Antibody variants against Na(+)-translocating NADH-quinone reductase subunit F

The binder covers a patch of strands, with neighbouring loops and helices, on subunit F of the Na(+)-translocating NADH-quinone reductase from Bacteroidota. All structures and binding effects here are model predictions, and experiments might show otherwise.

Target sequence: MNIVGRELEADGFEFMAVNSKPKKNPQFMCLKEKKLHFIVVRNVVYPKNPRAYDTVFMKKMKENAEKFEARAYYAGVGLSNATDQKLPVSLNEDYVVDYDGLIEV

Starting antibody Fv: VH: EVQLQQSGTVLARPGASVKMSCEASGYTDEMLFFHWVKQRPGQGLEWIGAIEFENGFISYIQKFKGKAKLTAVTSTTSVYMELSSLTNEDSAVYYCTLRQIRYIEFYWGQGTLVTVSA VL: EIVLTQSPVTLSVTPGDSVSLSCRASRDVFESFHWFQQTSHESPRLLIKYADELMSGIPSRFSGSGSGTDFTLSINSVETEDFGMYFCQQGRFGSATFGGGTKLEIK

Modelled complex:
């Protein structure tokens, strides 16, 4: 289950498109209050900062969104091993999520 | 006025493929979502999938993955649906619909009748 | 997956009767919920968008209400052109799921 998707559902967003494939962007195209949102989601493994995004890529995403009068957002989801942050993160082990919402770009 | 023109009736044999088209005109929104809907005689409406032109988004309901293939041609604002490995269960009217984001309206094509028989 | 359940399946009425058609979603769709009419051998047409917004050109005897999971389409004083199929649809989750339909028929 995608934590960003659950947040969007809870906040009353209407999903126009949801893309789970890693090579397709944005991951979400959503409406709220008649405003279109393009949301790029990235899973970021500790020690990398989940709030630091690729500024060159996100500038291009913002420009694409503006063609459709949409706003572009970044959602960084930090992941770390629940037992020891220095250990790798895997699907078979407990992990901690560091997610602080959408950042408008 | 928004209009969706669909291709004509198809008669096909089991095992064949069919490709049908839907061309839009009169729209004012640049973000266009085309949806395909199946309706067997005397039955309800069944959503197949959707395609969005500019960002290349395509989705299908699980039942139609591998069965339906959606493509688009932006220069003519046309979408296509190809159905493969046809069986009698594929005999239906297929509608394309268009959702414009800014106007939040749904437009329907006239439908394409597909009949599959031996 | 999201399921939309319409009731009743068939509603038999005399012209002039007032009726209500029900649709229930298995998940919260907020107001992303639409009603379509399909009269004999034609494409469906949109009657009401976002639960209660009547489309231009649709008679005022049609109205919609509800939010979340429970939605109602009302027709005050059914006319002969109103007989046919009525479908609800949710648009919140990227798919365009339809209910099974309610047939409105002359008694």
């Amino acid at each position: 289950m995608n934590i960003v998707g659950r947040e969007l559902e809870a906040d009353g967003f209407e999903f126009m498109a949801v893309n789970s494939k890693p090579k397709k962007n944005p991951q979400f195209m959503c409406l709220k209050e008649k405003k279109l949102h393009f949301i790029v989601v990235r899973n970021v493994v500790y020690p990398k900062n989940p709030r630091a995004y690729d500024t060159v890529f996100m500038k291009k995403m913002k420009e694409n969104a503006e063609k459709f009068e949409a706003r572009a957002y970044y959602a960084g989801v930090g992941l770390s091993n629940a037992t020891d942050q220095k250990l790798p993160v895997s699907l078979n082990e407990d992990y901690v999520v560091d997610y602080d919402g959408l950042i408008e770009v | 006025e928004v209009q969706l023109q669909q291709s004509g009736t198809v008669l096909a044999r089991p095992g064949a493929s069919v490709k049908m088209s839907c061309e839009a005109s009169g729209y004012t929104d640049e973000m266009l979502f085309f949806h395909w809907v199946k309706q067997r005689p005397g039955q309800g409406l069944e959503w197949i999938g959707a395609i969005e032109f500019e960002n290349g988004f395509i989705s299908y309901i699980q039942k139609f993955k591998g069965k339906a293939k959606l493509t688009a041609v932006t220069s003519t604002t046309s979408v296509y649906m190809e159905l493969s490995s046809l069986t009698n269960e594929d005999s239906a009217v297929y509608y394309c619909t268009l959702r414009q984001i800014r106007y939040i309206e749904f437009y329907w094509g006239q439908g394409t009748l597909v009949t599959v028989s031996a | 997956e999201i399921v939309l359940t319409q009731s009743p399946v068939t509603l038999s009425v005399t012209p002039g009767d007032s009726v209500s058609l029900s649709c229930r979603a298995s998940r919260d769709v907020f107001e992303s919920f639409h009603w379509f009419q399909q009269t004999s051998h034609e494409s469906p047409r949109l009657l009401i968008k976002y639960a209660d917004e009547l489309m231009s050109g649709i008679p005022s005897r049609f109205s919609g209400s509800g939010s979340g999971t429970d939605f109602t389409l009302s027709i005050n004083s059914v006319e002969t052109e109103d007989f046919g199929m009525y479908f609800c649809q949710q648009g919140r989750f990227g798919s365009a799921t339809f209910g099974g339909g309610t047939k409105l028929e002359i008694k």

Numbering runs sequentially along each chain. Binder residues are labelled heavy or light, and the parent is the best design so far.

1. Problem: Light Arg92, in CDR-L3, hydrogen-bonds to the backbone of target Glu9 and Phe13 and pairs backbone to backbone with target Phe15. Does R92P weaken predicted binding? Solution: Yes, it does. The variant has no reliable pose. Proline lacks a backbone NH and restricts the loop, which probably disturbs pairing with the target strand.

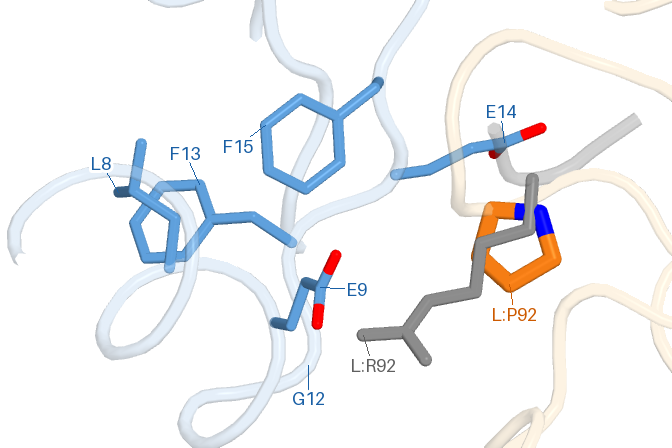
Light R92P near target Glu9, Phe13 and Phe15, with the old side chain gray, the new one orange and target residues blue. These views use one predicted model apiece and draw its polar contacts as dashes; the description keeps to bonds found in a majority of the models.

2. Problem: Heavy Phe33, in CDR-H1, rests against target Met16. Is the F33M variant predicted to bind more tightly or more loosely than the parent? Solution: Neither; it does about as well. The methionine only grazes target Met16 and Ala17, but heavy Phe57 gains contact with target Pro26 and Met29, perhaps compensating.

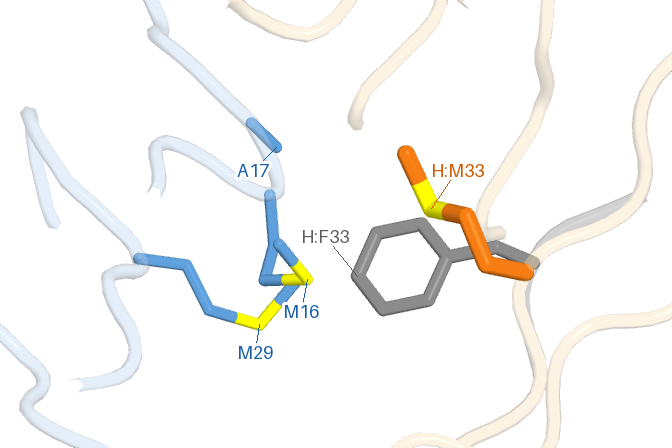
Heavy F33M with target Met16, Ala17 and Met29.

3. Problem: Heavy Asn55, in CDR-H2, hydrogen-bonds to target Asn64. Does N55F tend to improve or spoil predicted binding? Solution: It improves it, and this variant becomes the parent. The ring lies against target Pro26, Met29, Phe38, Asn64 and Phe68, and heavy Glu54 gains a salt bridge to target Lys67. Covering this largely hydrophobic patch probably outweighs the lost hydrogen bond.

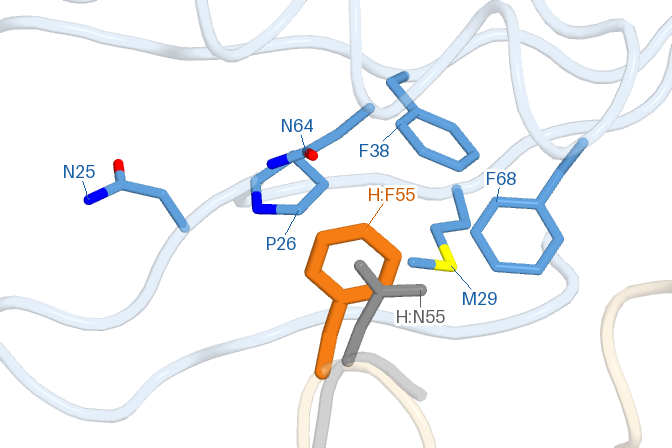
Heavy N55F with target Pro26, Met29, Phe38, Asn64 and Phe68.

4. Problem: Light Arg92 still bonds to the backbone of target Glu9, Phe13 and Phe15. Does R92N weaken predicted binding? Solution: No, it strengthens it, and the mutation is carried forward. The asparagine packs against target Glu14 and hydrogen-bonds to the backbone of target Phe15, with which light Phe93 now also pairs. A compact polar residue may let the loop settle along the strand, although the salt bridge to target Lys67 disappears.

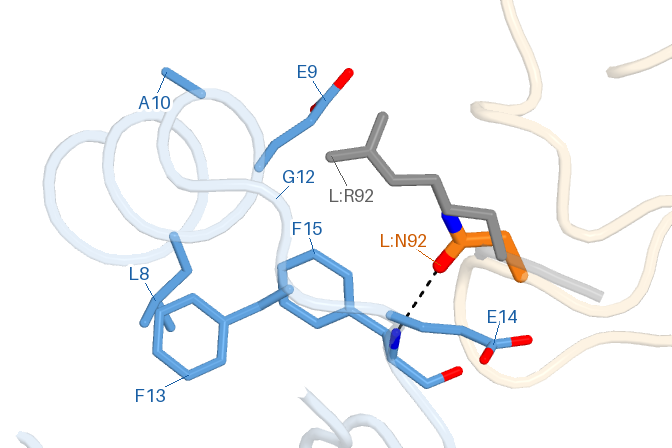
Light R92N with target Glu9, Phe13, Glu14 and Phe15.

5. Problem: Light Ser32, in CDR-L1, touches and hydrogen-bonds to target Glu14. Is the S32Y variant expected to bind more tightly or more loosely? Solution: About equally, so the parent stays. Tyrosine keeps the packing on target Glu14 but bonds to the backbone of target Gly12 instead, apparently an even trade.

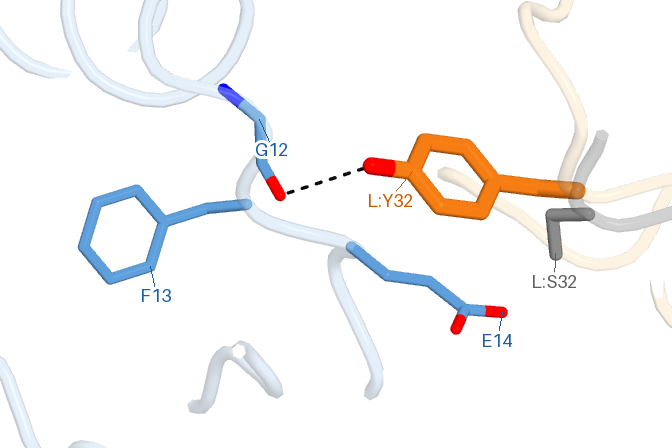
Light S32Y with target Gly12, Phe13 and Glu14.

6. Problem: Light Gly91, in CDR-L3, only brushes target Glu14 and Phe15. Does G91S improve or spoil predicted binding? Solution: It seems to do neither and is not kept. Serine adds a hydrogen bond to target Glu14, but that carboxylate already has several partners, so another may be worth little.

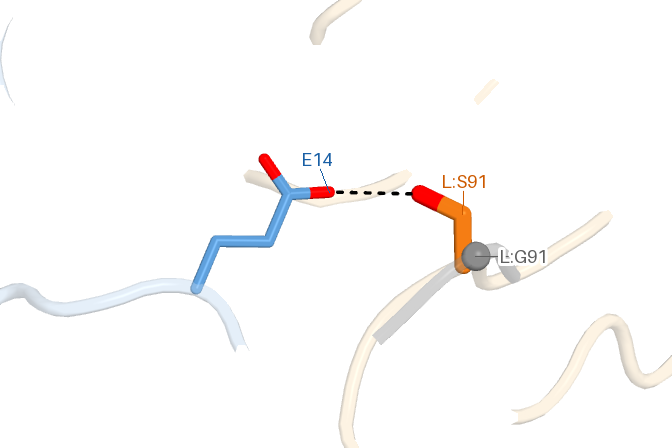
Light G91S with target Glu14.

7. Problem: Heavy Phe55 covers the patch around target Met29 and Phe38, heavy Ile101 in CDR-H3 touches target Met16 and Leu31, and light Gly94 in CDR-L3 pairs with the backbone of target Phe15. Does heavy F55W/I101V with light G94F weaken predicted binding? Solution: Yes, greatly. No dependable pose emerges. Either enlarged side chain could crowd the interface, but this variant cannot separate the mutations.

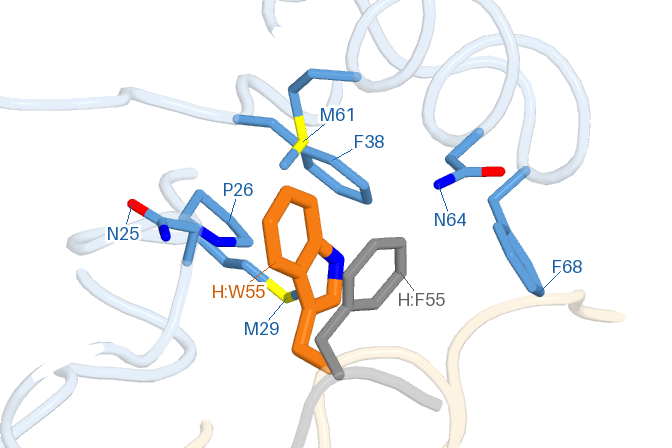
Heavy F55W, laid onto the parent's pose, with target Pro26, Met29, Phe38 and Phe68.

8. Problem: Light Phe30, in CDR-L1, leans on target Glu9. Is the F30Y variant predicted to bind more tightly or more loosely? Solution: Neither, and the parent stands. The ring keeps its contact and the hydroxyl bonds to target Glu9, a gain possibly offset by giving up bonds to water.

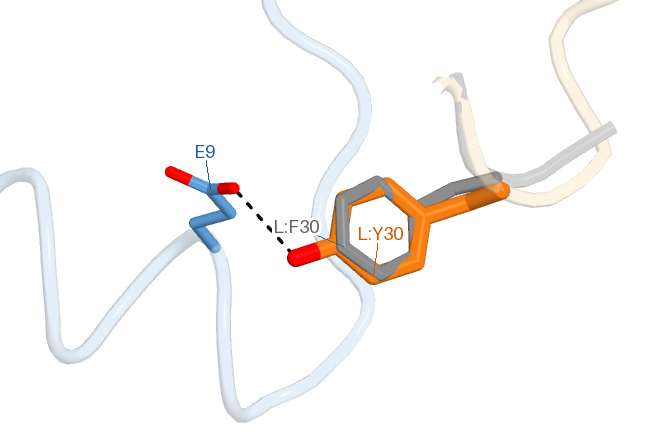
Light F30Y with target Glu9.

9. Problem: Heavy Thr28 in CDR-H1 makes no lasting contact, heavy Arg99 in CDR-H3 salt-bridges target Glu14 and touches target Met16, and light Gly94 pairs with target Phe15. Does heavy T28G/R99L with light G94P improve or spoil predicted binding? Solution: It spoils it badly. Heavy Leu99 loses the salt bridge and scarcely reaches target Met16, light Pro94 loses the backbone bond, and heavy Gly28 remains out of contact. Both losses are plausible causes, but neither is isolated.

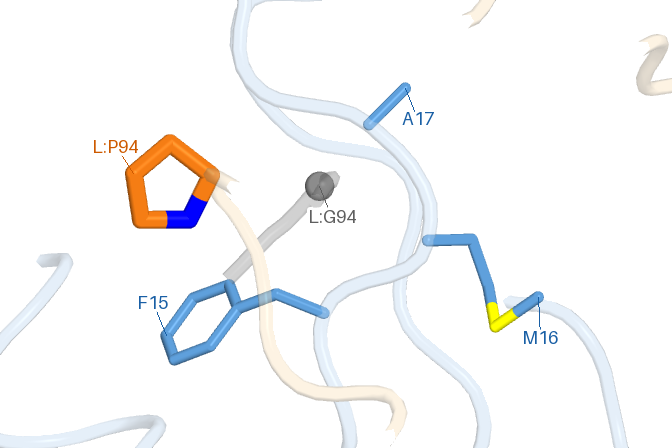
Light G94P with target Phe15, Met16 and Ala17.

10. Problem: Heavy Ile101 sits against target Met16 and Leu31. Does I101V alone weaken predicted binding? Solution: No, binding looks unaffected, and the parent is retained. Valine keeps the contact with target Met16 and loses that with Leu31, which therefore seems dispensable. This points to heavy F55W, light G94F or the combination as the trouble in variant 7.

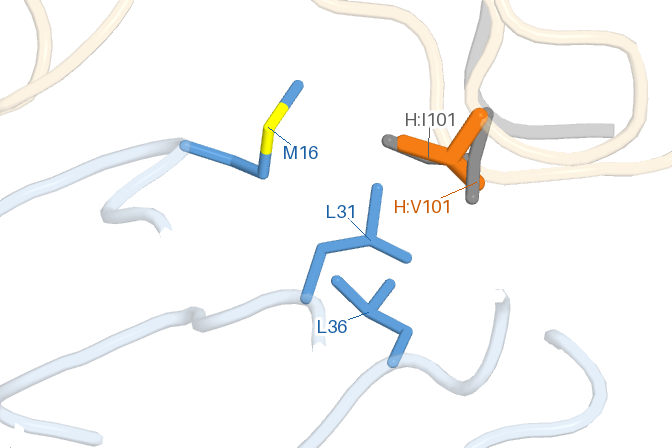
Heavy I101V with target Met16, Leu31 and Leu36.

11. Problem: Heavy Phe55 lies on its hydrophobic patch, light Ser32 bonds to target Glu14, and light Gly91 skims target Glu14 and Phe15. Is heavy F55D with light S32T/G91R expected to bind more tightly or more loosely? Solution: Far more loosely. The variant cannot be placed with confidence. A carboxylate on a greasy surface could be costly, as could arginine in glycine's space, but the blame cannot be divided.

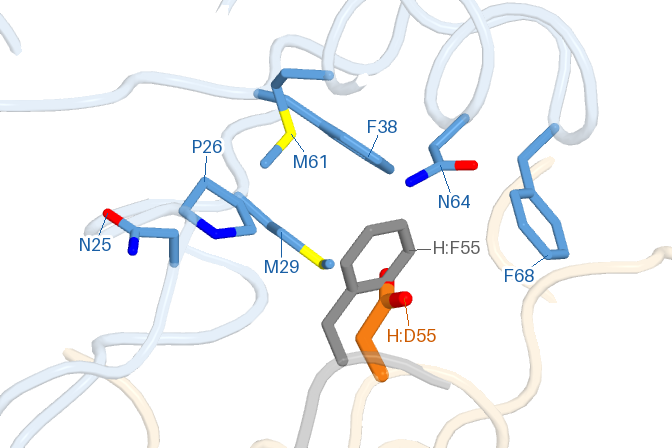
Heavy F55D, laid onto the parent's pose, with target Pro26, Met29, Phe38 and Phe68.

12. Problem: Light Phe93, in CDR-L3, pairs through its backbone with target Phe15. Does F93R improve or spoil predicted binding? Solution: It spoils it severely. Arginine forms a salt bridge with target Glu9, but the backbone bond is gone. The ring may help hold the loop against the strand, a role the charge pair apparently cannot replace.

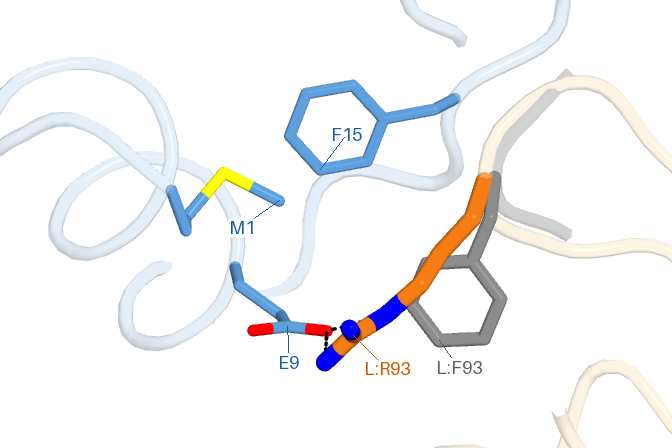
Light F93R with target Met1, Glu9 and Phe15.

13. Problem: Heavy Met31, in CDR-H1, nestles among target Met29, Leu36, Phe38 and Phe68. Does M31Y weaken predicted binding? Solution: Yes, it does. Tyrosine touches the same residues, but heavy Phe55 loses target Phe68 and heavy Phe57 loses target Pro26. The rigid ring probably displaces its neighbours, and new contacts with target Met61 and Lys67 seem not to compensate.

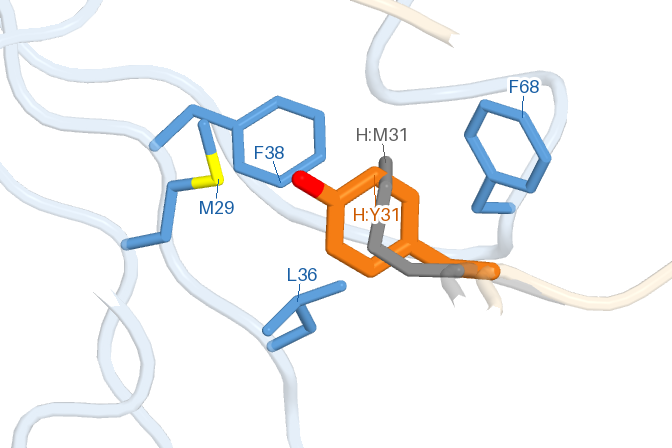
Heavy M31Y with target Met29, Leu36, Phe38 and Phe68.

14. Problem: Light Tyr50, in CDR-L2, packs against and hydrogen-bonds to target Glu14. Is the Y50H variant predicted to bind more tightly or more loosely? Solution: More loosely. Histidine hardly meets target Glu14, probably because it is too short to reproduce tyrosine's bond.

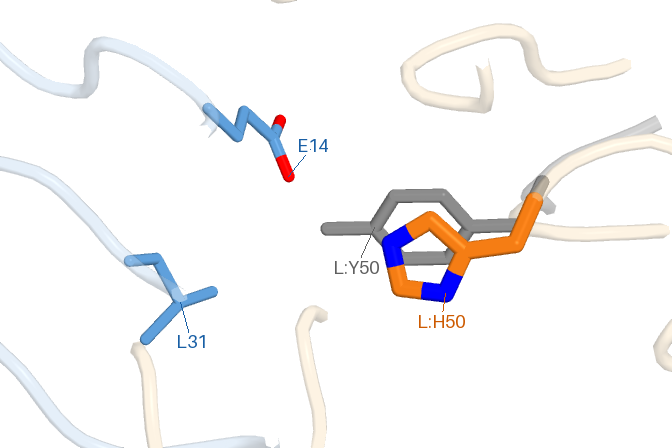
Light Y50H with target Glu14 and Leu31.

15. Problem: Heavy Asp29 in CDR-H1 has no stable contact, light Ser32 bonds to target Glu14, and light Gly91 grazes target Glu14 and Phe15. Does heavy D29S with light S32Y/G91S improve or spoil predicted binding? Solution: It improves it, giving a new parent. Light Tyr32 bonds to the backbone of target Gly12 and covers target Phe13 and Glu14, light Ser91 bonds to target Glu14, and heavy Ser29 just reaches target Lys67. Each light mutation was neutral alone, so they may cooperate, with serine replacing the bond that tyrosine gives up. However, heavy D29S is never tested separately and could also contribute.

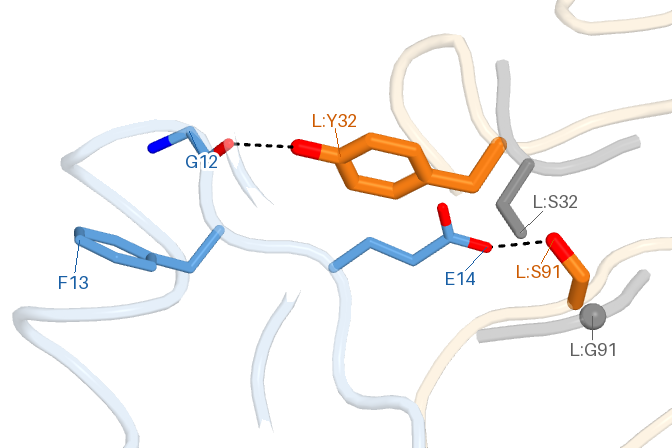
Light S32Y/G91S with target Gly12, Phe13 and Glu14.

16. Problem: Heavy Glu54, in CDR-H2, rests on target Phe68. Does E54F weaken predicted binding? Solution: No, it looks unchanged, and the parent stays. The new ring touches target Asn64 and Phe68 while heavy Phe55 loses target Asn64, so contact seems merely redistributed.

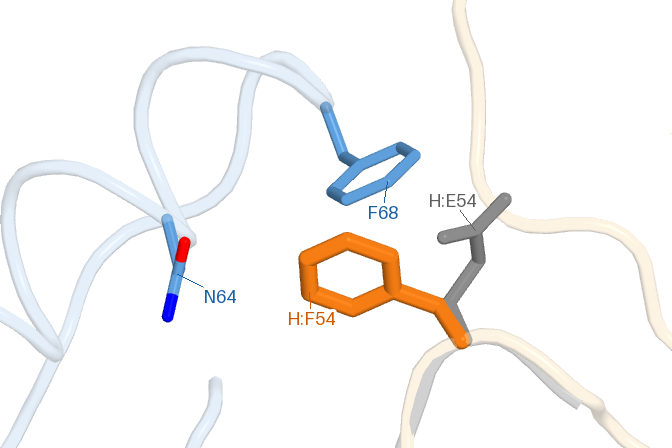
Heavy E54F with target Asn64 and Phe68.

17. Problem: Heavy Phe55 spans target Pro26, Met29, Phe38, Asn64 and Phe68. Is the F55I variant expected to bind more tightly or more loosely? Solution: More loosely. Isoleucine keeps target Pro26, Met29 and Phe38 but misses Asn64 and Phe68 on the helix. Reach and shape seem to matter alongside hydrophobicity.

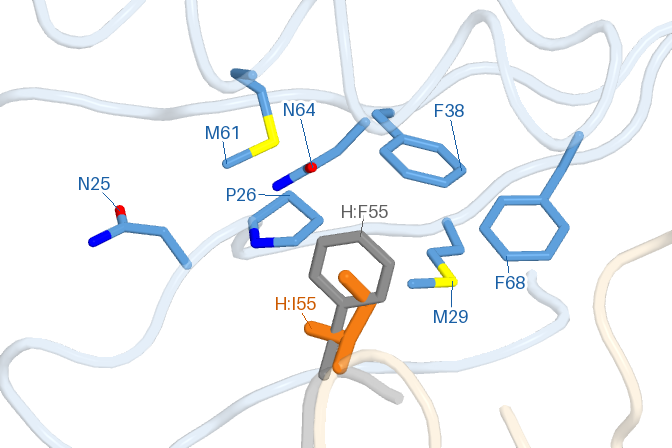
Heavy F55I with target Pro26, Met29, Phe38, Asn64 and Phe68.

The best design is variant 15, carrying heavy D29S/N55F and light S32Y/G91S/R92N. It has a confidently modelled interface and is predicted to bind far better than the starting antibody.

Final sequence: VH: EVQLQQSGTVLARPGASVKMSCEASGYTSEMLFFHWVKQRPGQGLEWIGAIEFEFGFISYIQKFKGKAKLTAVTSTTSVYMELSSLTNEDSAVYYCTLRQIRYIEFYWGQGTLVTVSA VL: EIVLTQSPVTLSVTPGDSVSLSCRASRDVFEYFHWFQQTSHESPRLLIKYADELMSGIPSRFSGSGSGTDFTLSINSVETEDFGMYFCQQSNFGSATFGGGTKLEIK

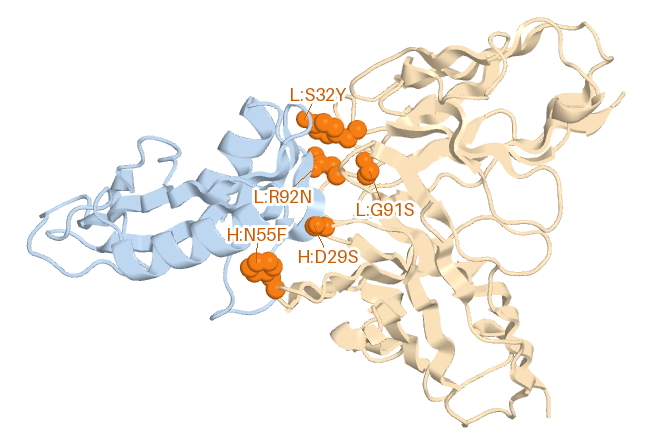
The final complex, with the target pale blue, the binder pale orange and side chains that differ from the start as orange spheres.

On the hydrophobic patch around target Met29, Phe38 and Phe68, the predictions favor phenylalanine at heavy 55 and flexible methionine at heavy 31. Heavy Phe33 and Phe57 extend the cover toward target Met16 and Ala17. At target Glu14, they favor polar partners: light Tyr50, heavy Arg99 in its salt bridge, and light Ser91 with Tyr32, a pair that gains only in the variant also carrying heavy Ser29. Along the backbone of target Phe15, they favor light Asn92, Phe93 and Gly94.

The substitutions tried at heavy 33, 54 and 101 and light 30 are tolerated, and an added hydrogen bond or salt bridge is no guarantee of a gain. The predictions argue against proline at light 92, arginine at light 93, histidine at light 50, tyrosine at heavy 31 and isoleucine at heavy 55. Tryptophan or aspartate at heavy 55, arginine at light 91 and replacements of heavy Arg99 or light Gly94 are also suspect, though they appear only in combinations.